# Reshaping a minibinder for a phage recombinase

Our target is a Pseudomonas protein, a predicted phage recombinase of the RecA/RadA family. Its sequence, possibly a single domain, is: MATNYIEDGESLTLIAPAGGVVSGVPLAINTLMVVPLTTAAEGETFAGKPNGVWKLGCTAGLKAGVKVSLKAGALVADGTASSVPFGKLTADEAGGYAPALLIQQ

We start from this minibinder of 91 residues: SRHVVLTARKDDIDVRVELRDDEATLTINRNGKEYVFTFKGLKEGEVLWGHSEELPVPARAKGDTVAFLIYDENEKRYLVRATKSGEIKLN

This is the structural model for those sequences.
């Protein structure tokens, strides 16, 4: 029996960083990209999803299948300065939103 | 229906939040520049992204509270929570 097992990793137990977290709004903890399932203030425990498809705010013109990153809580083109890789769009951006598959890098 | 206009200040950021029915307007004033974000169709537990010429700002309504997550030019995060009962916090 492995005694160093903690959890399955389907949902992560995490501590909210400075500025807190809002349920459904992705954030990076360093390079760990997560979508909180709960809203929490700095220092509080929250549950975060490290996978899934999420409807998120997205800059205009990005197409299904392109790689996207996160900057300031919204999806931007991959390679944007000061952004963290998020994953890929599963459909074209429309009306400032796009569904995106979260893919850890 | 309730209509509130709330303001808060922290560091070099002033925010003004207007809540009315399922709509919200967030105004951020920073270094003499104003950014306005409009949210229409807020539904319980859903996240909307308000748009301006800058990056969108996410907002989530739950109960009488709307939470906004904003970033400053140094990527410092601020959590704004405003209630239809007339309370506002900027963390």
């Amino acid at each position: 029996m492995a005694t160093n097992y903690i959890e399955d990793g389907e949902s992560l137990t995490l501590i909210a960083p400075a500025g807190g977290v809002v349920s459904g709004v992705p954030l990076a903890i360093n390079t760990l990209m997560v979508v909180p399932l709960t809203t929490a203030a700095e220092g509080e425990t929250f549950a975060g999803k490290p996978n899934g498809v999420w409807k998120l705010g997205c800059t205009a013109g990005l197409k299904a299948g392109v790689k996207v990153s996160l900057k300031a809580g919204a999806l931007v083109a991959d390679g944007t300065a000061s952004s963290v890789p998020f994953g890929k769009l599963t459909a074209d951006e429309a009306g400032g939103y796009a569904p995106a598959l979260l893919i850890q890098q | 229906s309730r209509h509130v206009v709330l303001t808060a200040r922290k560091d070099d950021i002033d925010v003004r939040v207007e809540l009315r029915d399922d709509e919200a307007t967030l105004t951020i004033n920073r270094n003499g520049k104003e950014y306005v974000f409009t949210f229409k169709g807020l539904k319980e537990g859903e996240v909307l992204w308000g748009h301006s010429e800058e990056l969108p700002v996410p907002a989530r309504a739950k109960g009488d509270t709307v939470a906004f997550l904003i970033y400053d030019e140094n990527e410092k995060r601020y959590l704004v929570r405003a209630t239809k009962s007339g309370e506002i916090k900027l963390n």

The site combines strands and loops. Target strands supply K55 to G57, K71, A74 and Y97, while loops supply the glycine-rich stretch from P17 to P26, along with T39 to A41, A72, G73 and S82. The binder meets this surface mainly with strands 5 to 8. However plausible they look, all structures and binding effects here are computed rather than measured.

## Trial 1: W49Y and H51T

Binder W49, on strand 5, lies against target L56, G57 and Y97. It hydrogen-bonds to the backbone of target G73 and, through its own backbone, to Y97. Binder H51 only grazes target G96.

With tyrosine and threonine there, the design ties with the start in silico, so we keep the original. Y49 preserves the hydrogen bonding and adds packing against target G73 and A74, while T51 makes no lasting contact. Tyrosine, also an aromatic donor, seems a workable substitute.

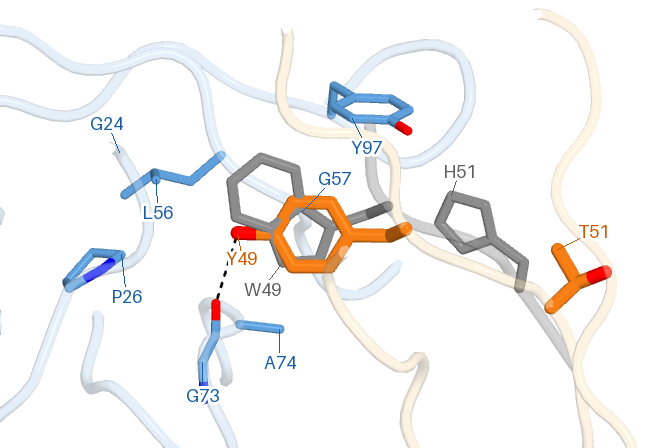
W49Y and H51T with target L56, G57, G73 and Y97, showing old side chains in gray, new ones in orange and target residues in blue. These views use one predicted model apiece and draw its polar contacts as dashes; a bond that most other predictions lack is treated as absent in the text.

## Trial 2: V4A and L69Q

Binder V4, on strand 1, has no regular contact with the target. L69, on strand 7, brushes target G19, V22 and V25.

The pair outperforms the start in silico and is carried forward. A4 stays out of contact, and Q69 just reaches target V25. A polar amide may suit this loop's exposed backbone, but we cannot credit either change alone.

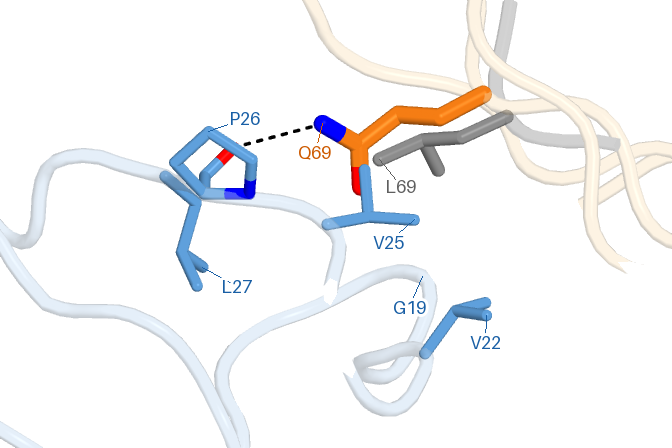
L69Q beside target G19, V22 and V25.

## Trial 3: L79F

On strand 8, binder L79 skims target G19, G20 and V22. Phenylalanine there underperforms the best design so far by a wide margin in silico.

Yet contact increases: F79 presses against those same residues, and binder H51 gains packing and a hydrogen bond with target G96. The contacts do not explain the loss, though a rigid ring may be awkward beside this loop.

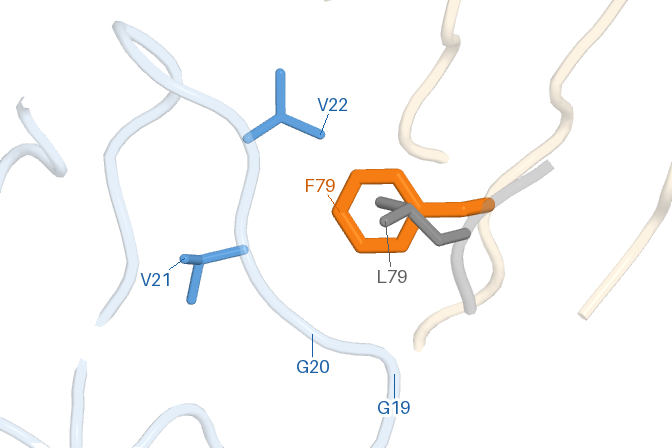
L79F beside target G19 to V22.

## Trial 4: W49R and E75N

Binder W49 rests on target P26, L56, G57 and Y97 and hydrogen-bonds to G73 and Y97. Binder E75, on strand 8, touches and hydrogen-bonds to target S82.

In silico, the pair underperforms. R49 merely grazes target C58, N75 only skims K71, A72 and S82, and contacts elsewhere rearrange. Losing the broad aromatic surface is a likely cause, although E75N may contribute.

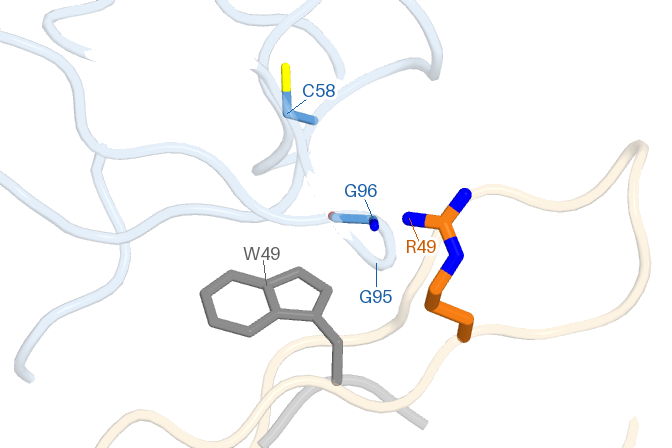
W49R near target C58, G95 and G96, with the old binder laid onto the new pose.

## Trial 5: R77A

Binder R77, on strand 8, hydrogen-bonds to the backbone of target A18 and G20. Cutting it to alanine makes little difference in silico, and arginine stays.

A77 has only faint contact with target A18 and G19. Perhaps the arginine's bonds barely repay the cost of stripping water from a flexible, charged side chain and holding it still.

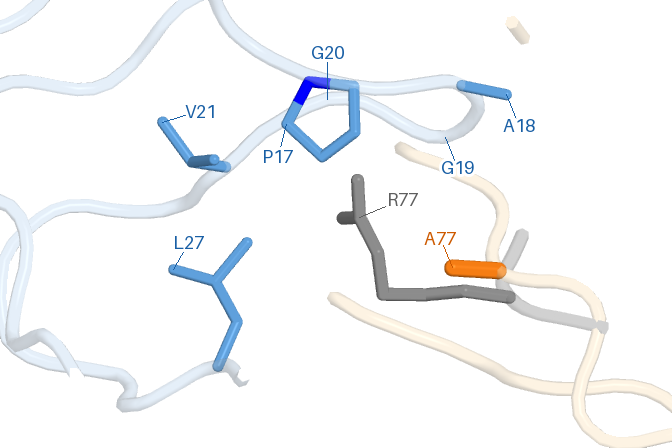
R77A beside target A18, G19 and G20.

## Trial 6: W49P

Now proline replaces binder W49, whose ring covers the target patch around L56 and whose backbone bonds to target Y97. The design underperforms heavily in silico.

P49 still touches Y97, but the position's other packing and its hydrogen bonds vanish, and new polar contacts elsewhere do not compensate. Proline has neither an aromatic ring nor a backbone NH, so it probably undoes the grip of side chain and backbone together.

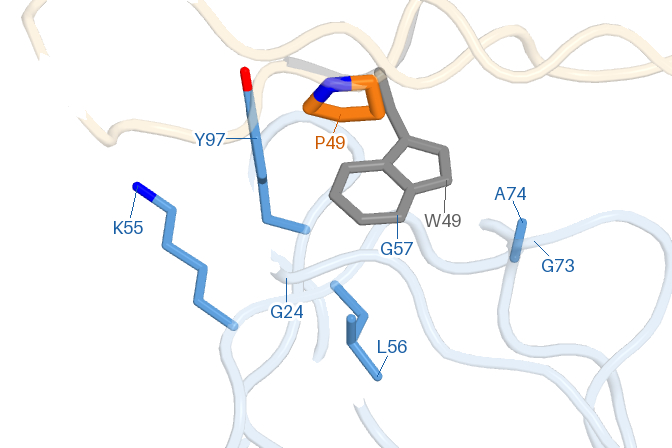
W49P with target L56, G57, G73 and Y97.

## Trial 7: S52K and Q69L

Binder S52 sits in a loop without a regular target partner, and Q69 lightly touches target V25. This pair underperforms the best design so far in silico.

K52 finds no partner either. L69 settles against target V22 and V25, while binder L55 loses target K71 and binder R77 loses its bond to target A18. Together with trial 2, this suggests a preference for glutamine at 69, though neither trial isolates it.

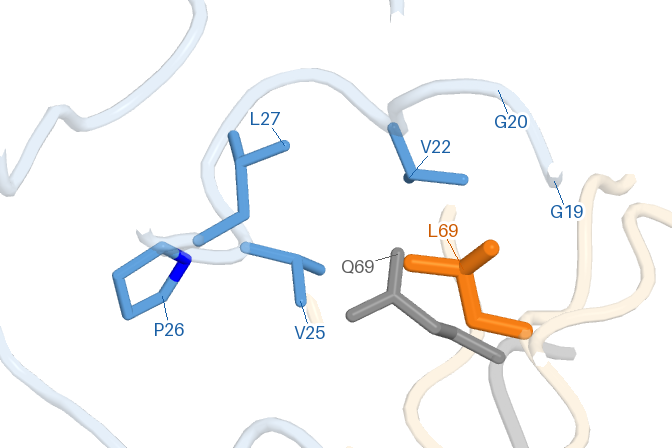
Q69L beside target V22 and V25.

## Trial 8: W49F

Here phenylalanine replaces binder W49, which contacts target P26, L56, G57 and Y97 and bonds to G73 and Y97. The change underperforms in silico.

F49 keeps most of the packing and the backbone bond to Y97, but loses the bond to G73. Tryptophan and tyrosine can donate a hydrogen bond from their side chains and phenylalanine cannot, so that polar group probably matters.

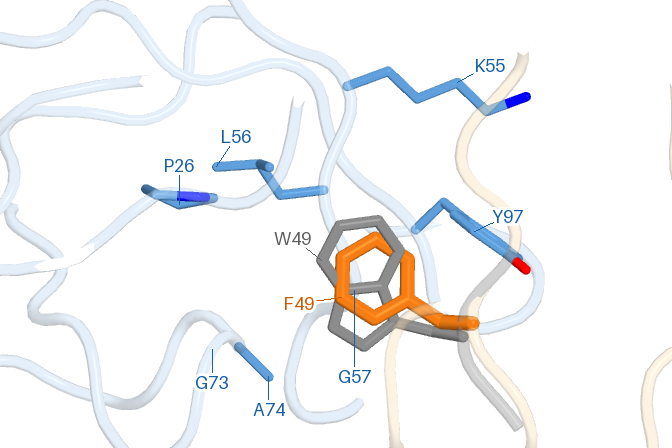
W49F with target L56, G57, G73 and Y97.

## Trial 9: L48F and R77L

Binder L48, on strand 5, grazes target Y97, while binder R77 bonds to the backbone of target A18 and G20. Changed together, they underperform severely in silico.

The binder can no longer be placed reliably, so we have no new contacts to read. Since alanine is tolerated at 77, lost arginine bonds alone seem an unlikely cause. Either new hydrophobic side chain, or their combination, could be responsible.

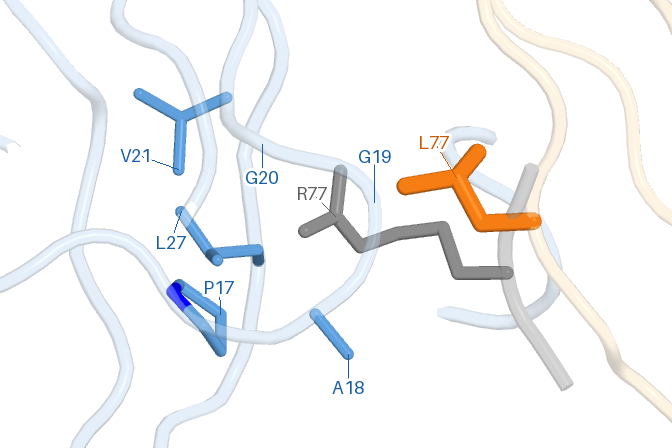
R77L near target A18, G19, G20 and L27.

## Trial 10: P56V and L79Y

Binder P56, on strand 6, rests against target A74, and binder L79 skims target G19, G20 and V22. In silico, this variant greatly underperforms the best design so far.

Its position on the target is uncertain. The earlier result with phenylalanine makes the aromatic ring at 79 the main suspect, but this trial cannot clear P56V.

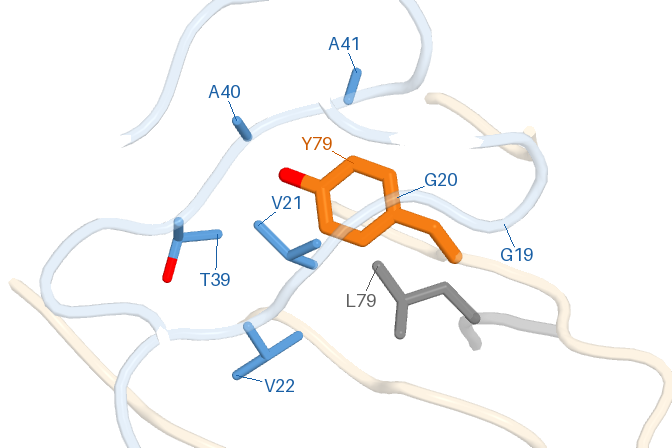
L79Y with target G19 to V22 and T39 to A41.

## Trial 11: L55G

Binder L55 reaches from a loop to lie against target K71 and V76. Glycine removes that side chain entirely.

The result outperforms in silico and becomes the best design so far. G55 makes no lasting target contact, and neighboring P56 loses its packing against target A74. Lost contacts do not explain a gain, though glycine's flexibility may relieve strain in the binder loop.

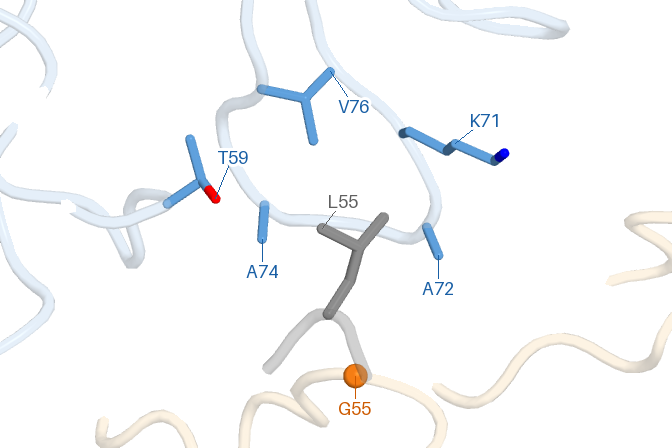
L55G near target K71, A74 and V76.

## Trial 12: F68H

Binder F68, on strand 7, has only glancing contact with target V22. Histidine in its place underperforms sharply in silico.

No dependable bound arrangement emerges. Because F68 hardly meets the target, its main job may be supporting the binder's fold, which a smaller, more polar ring could disturb.

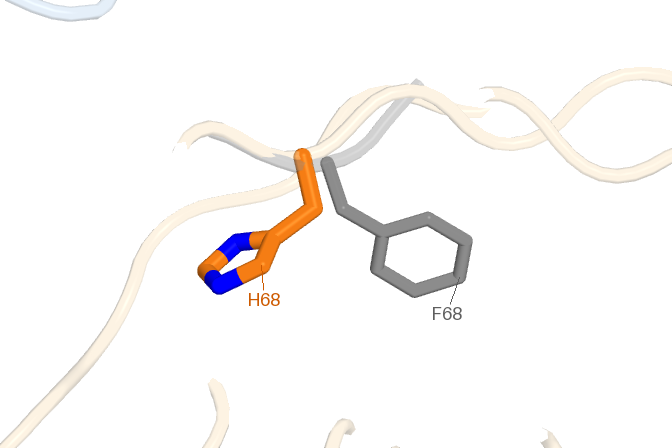
F68H, with no target residue close enough to be drawn.

## Trial 13: R60E and Q69L

Binder R60, on strand 6, lies along target V22 and S23. In the best design so far, binder Q69 also contacts V22 and hydrogen-bonds to the backbone of target G19.

The pair underperforms by a large margin in silico, leaving the binding geometry unresolved. Glutamate reverses a charge and leucine removes a hydrogen-bonding group, both beside the same target loop. Either could contribute.

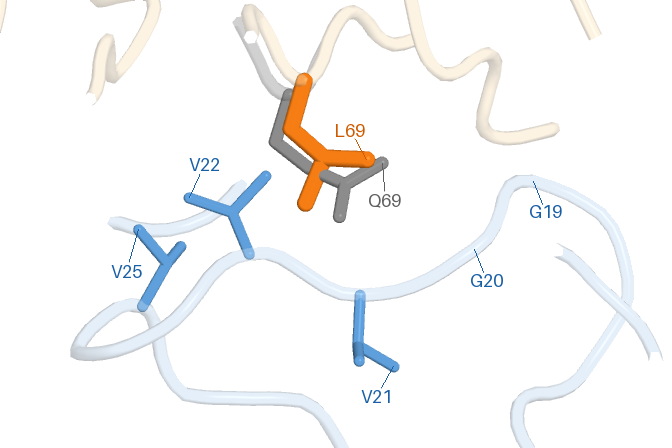
Q69L near target G19, V22 and V25.

## Trial 14: R60H

This time binder R60, with its contacts to target V22 and S23, changes alone. Histidine outperforms arginine in silico, and we carry it forward.

H60 rests on target S23, and binder L79 gains packing against target T39 and A41. Meanwhile, binder V47, Q69 and R77 lose contacts with target V25, G19 and L27, respectively. The shorter side chain may let the binder settle differently over the loops.

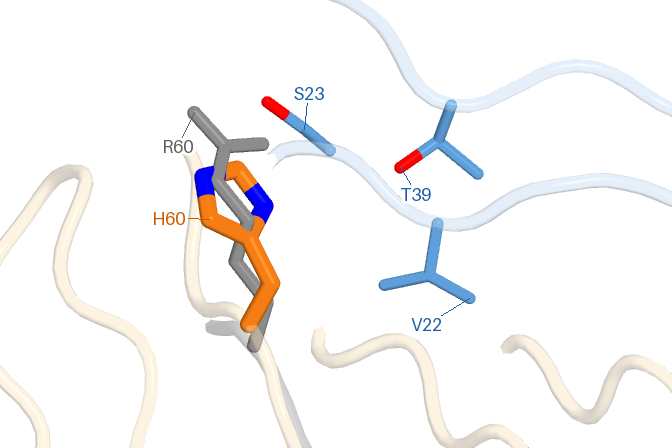
R60H with target V22, S23 and T39.

## Trial 15: L48R

Binder L48, which just brushes target Y97, becomes arginine. In silico, the design runs level with the best design so far, and leucine stays.

R48 brushes Y97 just as lightly. This side chain seems to contribute little to the interface, although tolerating flexible arginine need not mean tolerating a rigid ring.

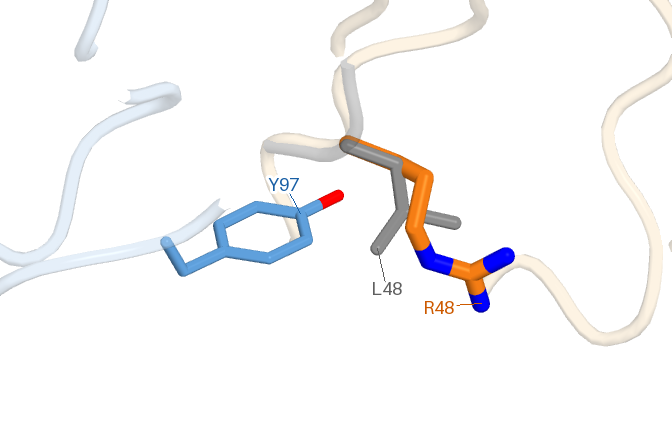
L48R beside target Y97.

## Trial 16: P56V

Binder P56, by now back against target A74, changes to valine on its own. Performance in silico is essentially unchanged, so we keep proline.

V56 only skims target A72 and A74. Binder Q69 regains target G19 and V22, while binder E75 loses its bond to target S82. This tolerance points further toward L79Y as the problem in trial 10, though the surrounding design has since changed.

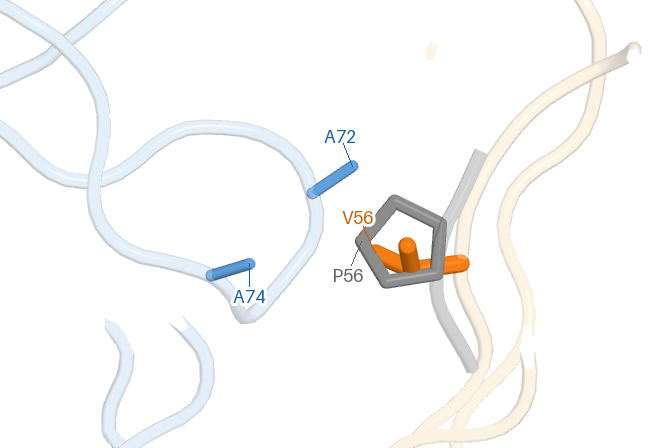
P56V beside target A72 and A74.

## Trial 17: E75F

Binder E75 hydrogen-bonds to target S82. With phenylalanine there, the design underperforms in silico.

F75 lies against target K71 and S82, and binder Q69 again picks up target G19 and V22, but the bond to S82 is gone. A hydrophobic ring is probably a poor exchange for a carboxylate beside serine and lysine.

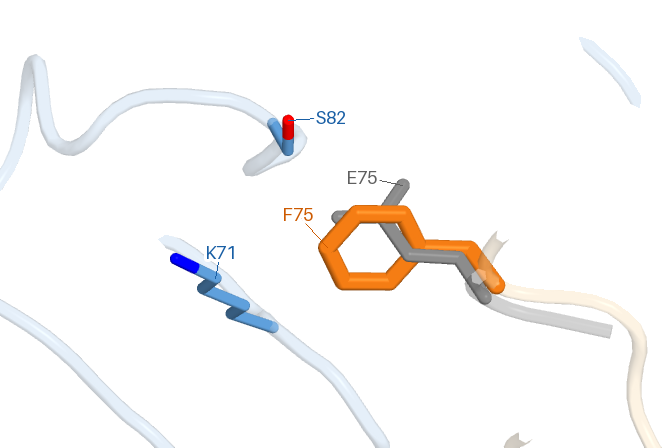
E75F beside target K71 and S82.

## Trial 18: W49P

We revisit proline at binder 49, now with G55 and H60 present. W49 still covers target L56, G57 and Y97 and bonds to G73 and Y97.

The change strongly underperforms in silico. P49 retains only packing against Y97, and binder E75 trades its bond to target S82 for a salt bridge with K71. Seeing this loss in both backgrounds suggests that position 49 is an anchor.

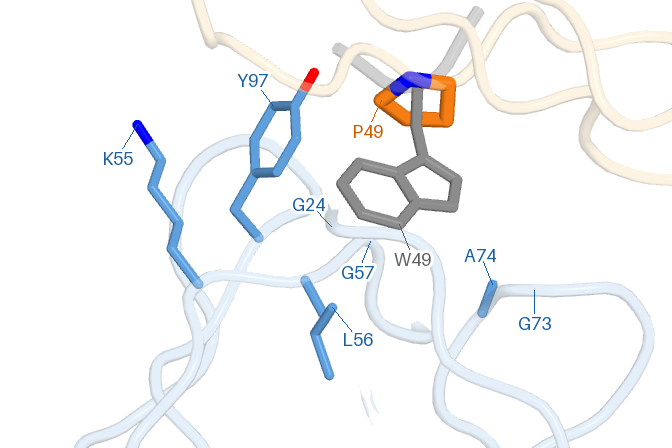
W49P among target L56, G57, G73 and Y97.

## What this target wants from a binder

The overall best design comes from trial 14 and carries V4A, L55G, R60H and L69Q. It far outperforms the start in silico, and its interface is predicted with confidence.

Its sequence is: SRHAVLTARKDDIDVRVELRDDEATLTINRNGKEYVFTFKGLKEGEVLWGHSEEGPVPAHAKGDTVAFQIYDENEKRYLVRATKSGEIKLN

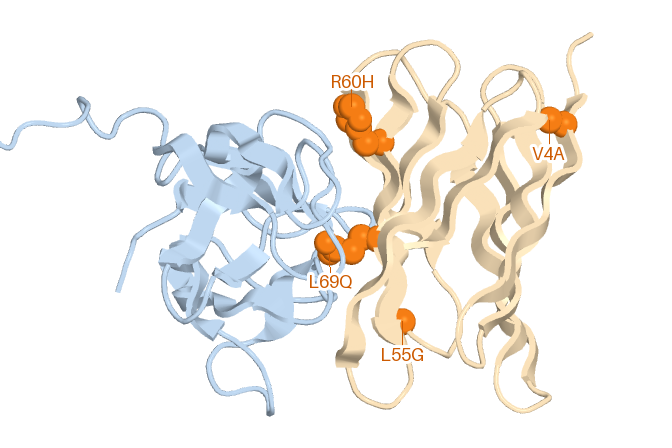
The final complex, with the target pale blue, the binder pale orange and side chains that differ from the start as orange spheres.

Above all, the predictions favor an aromatic hydrogen-bond donor at binder position 49, covering target L56, G57 and Y97, reaching the G73 backbone and keeping its own backbone bond to Y97. Tryptophan does this, and tyrosine appears able to. Phenylalanine falls short, arginine probably does too, and proline fares far worse.

Along the target's glycine-rich loop, they favor histidine at binder 60, probably glutamine at 69, and leucine over an aromatic ring at 79, where it meets target T39 and A41. Elsewhere they favor glycine in the binder loop at 55, glutamate over phenylalanine at 75, and phenylalanine over histidine at 68. Binder V47, P58, A67, Y71 and R81 supply further packing, but their preferences remain untested. Positions 48, 56 and 77 each tolerate a substitution, although L48F with R77L is a combination to avoid.

Extra contact is a poor guide on this surface. Aromatic rings at 75 and 79 add packing yet worsen predicted binding, while smaller residues at 55 and 60 improve it.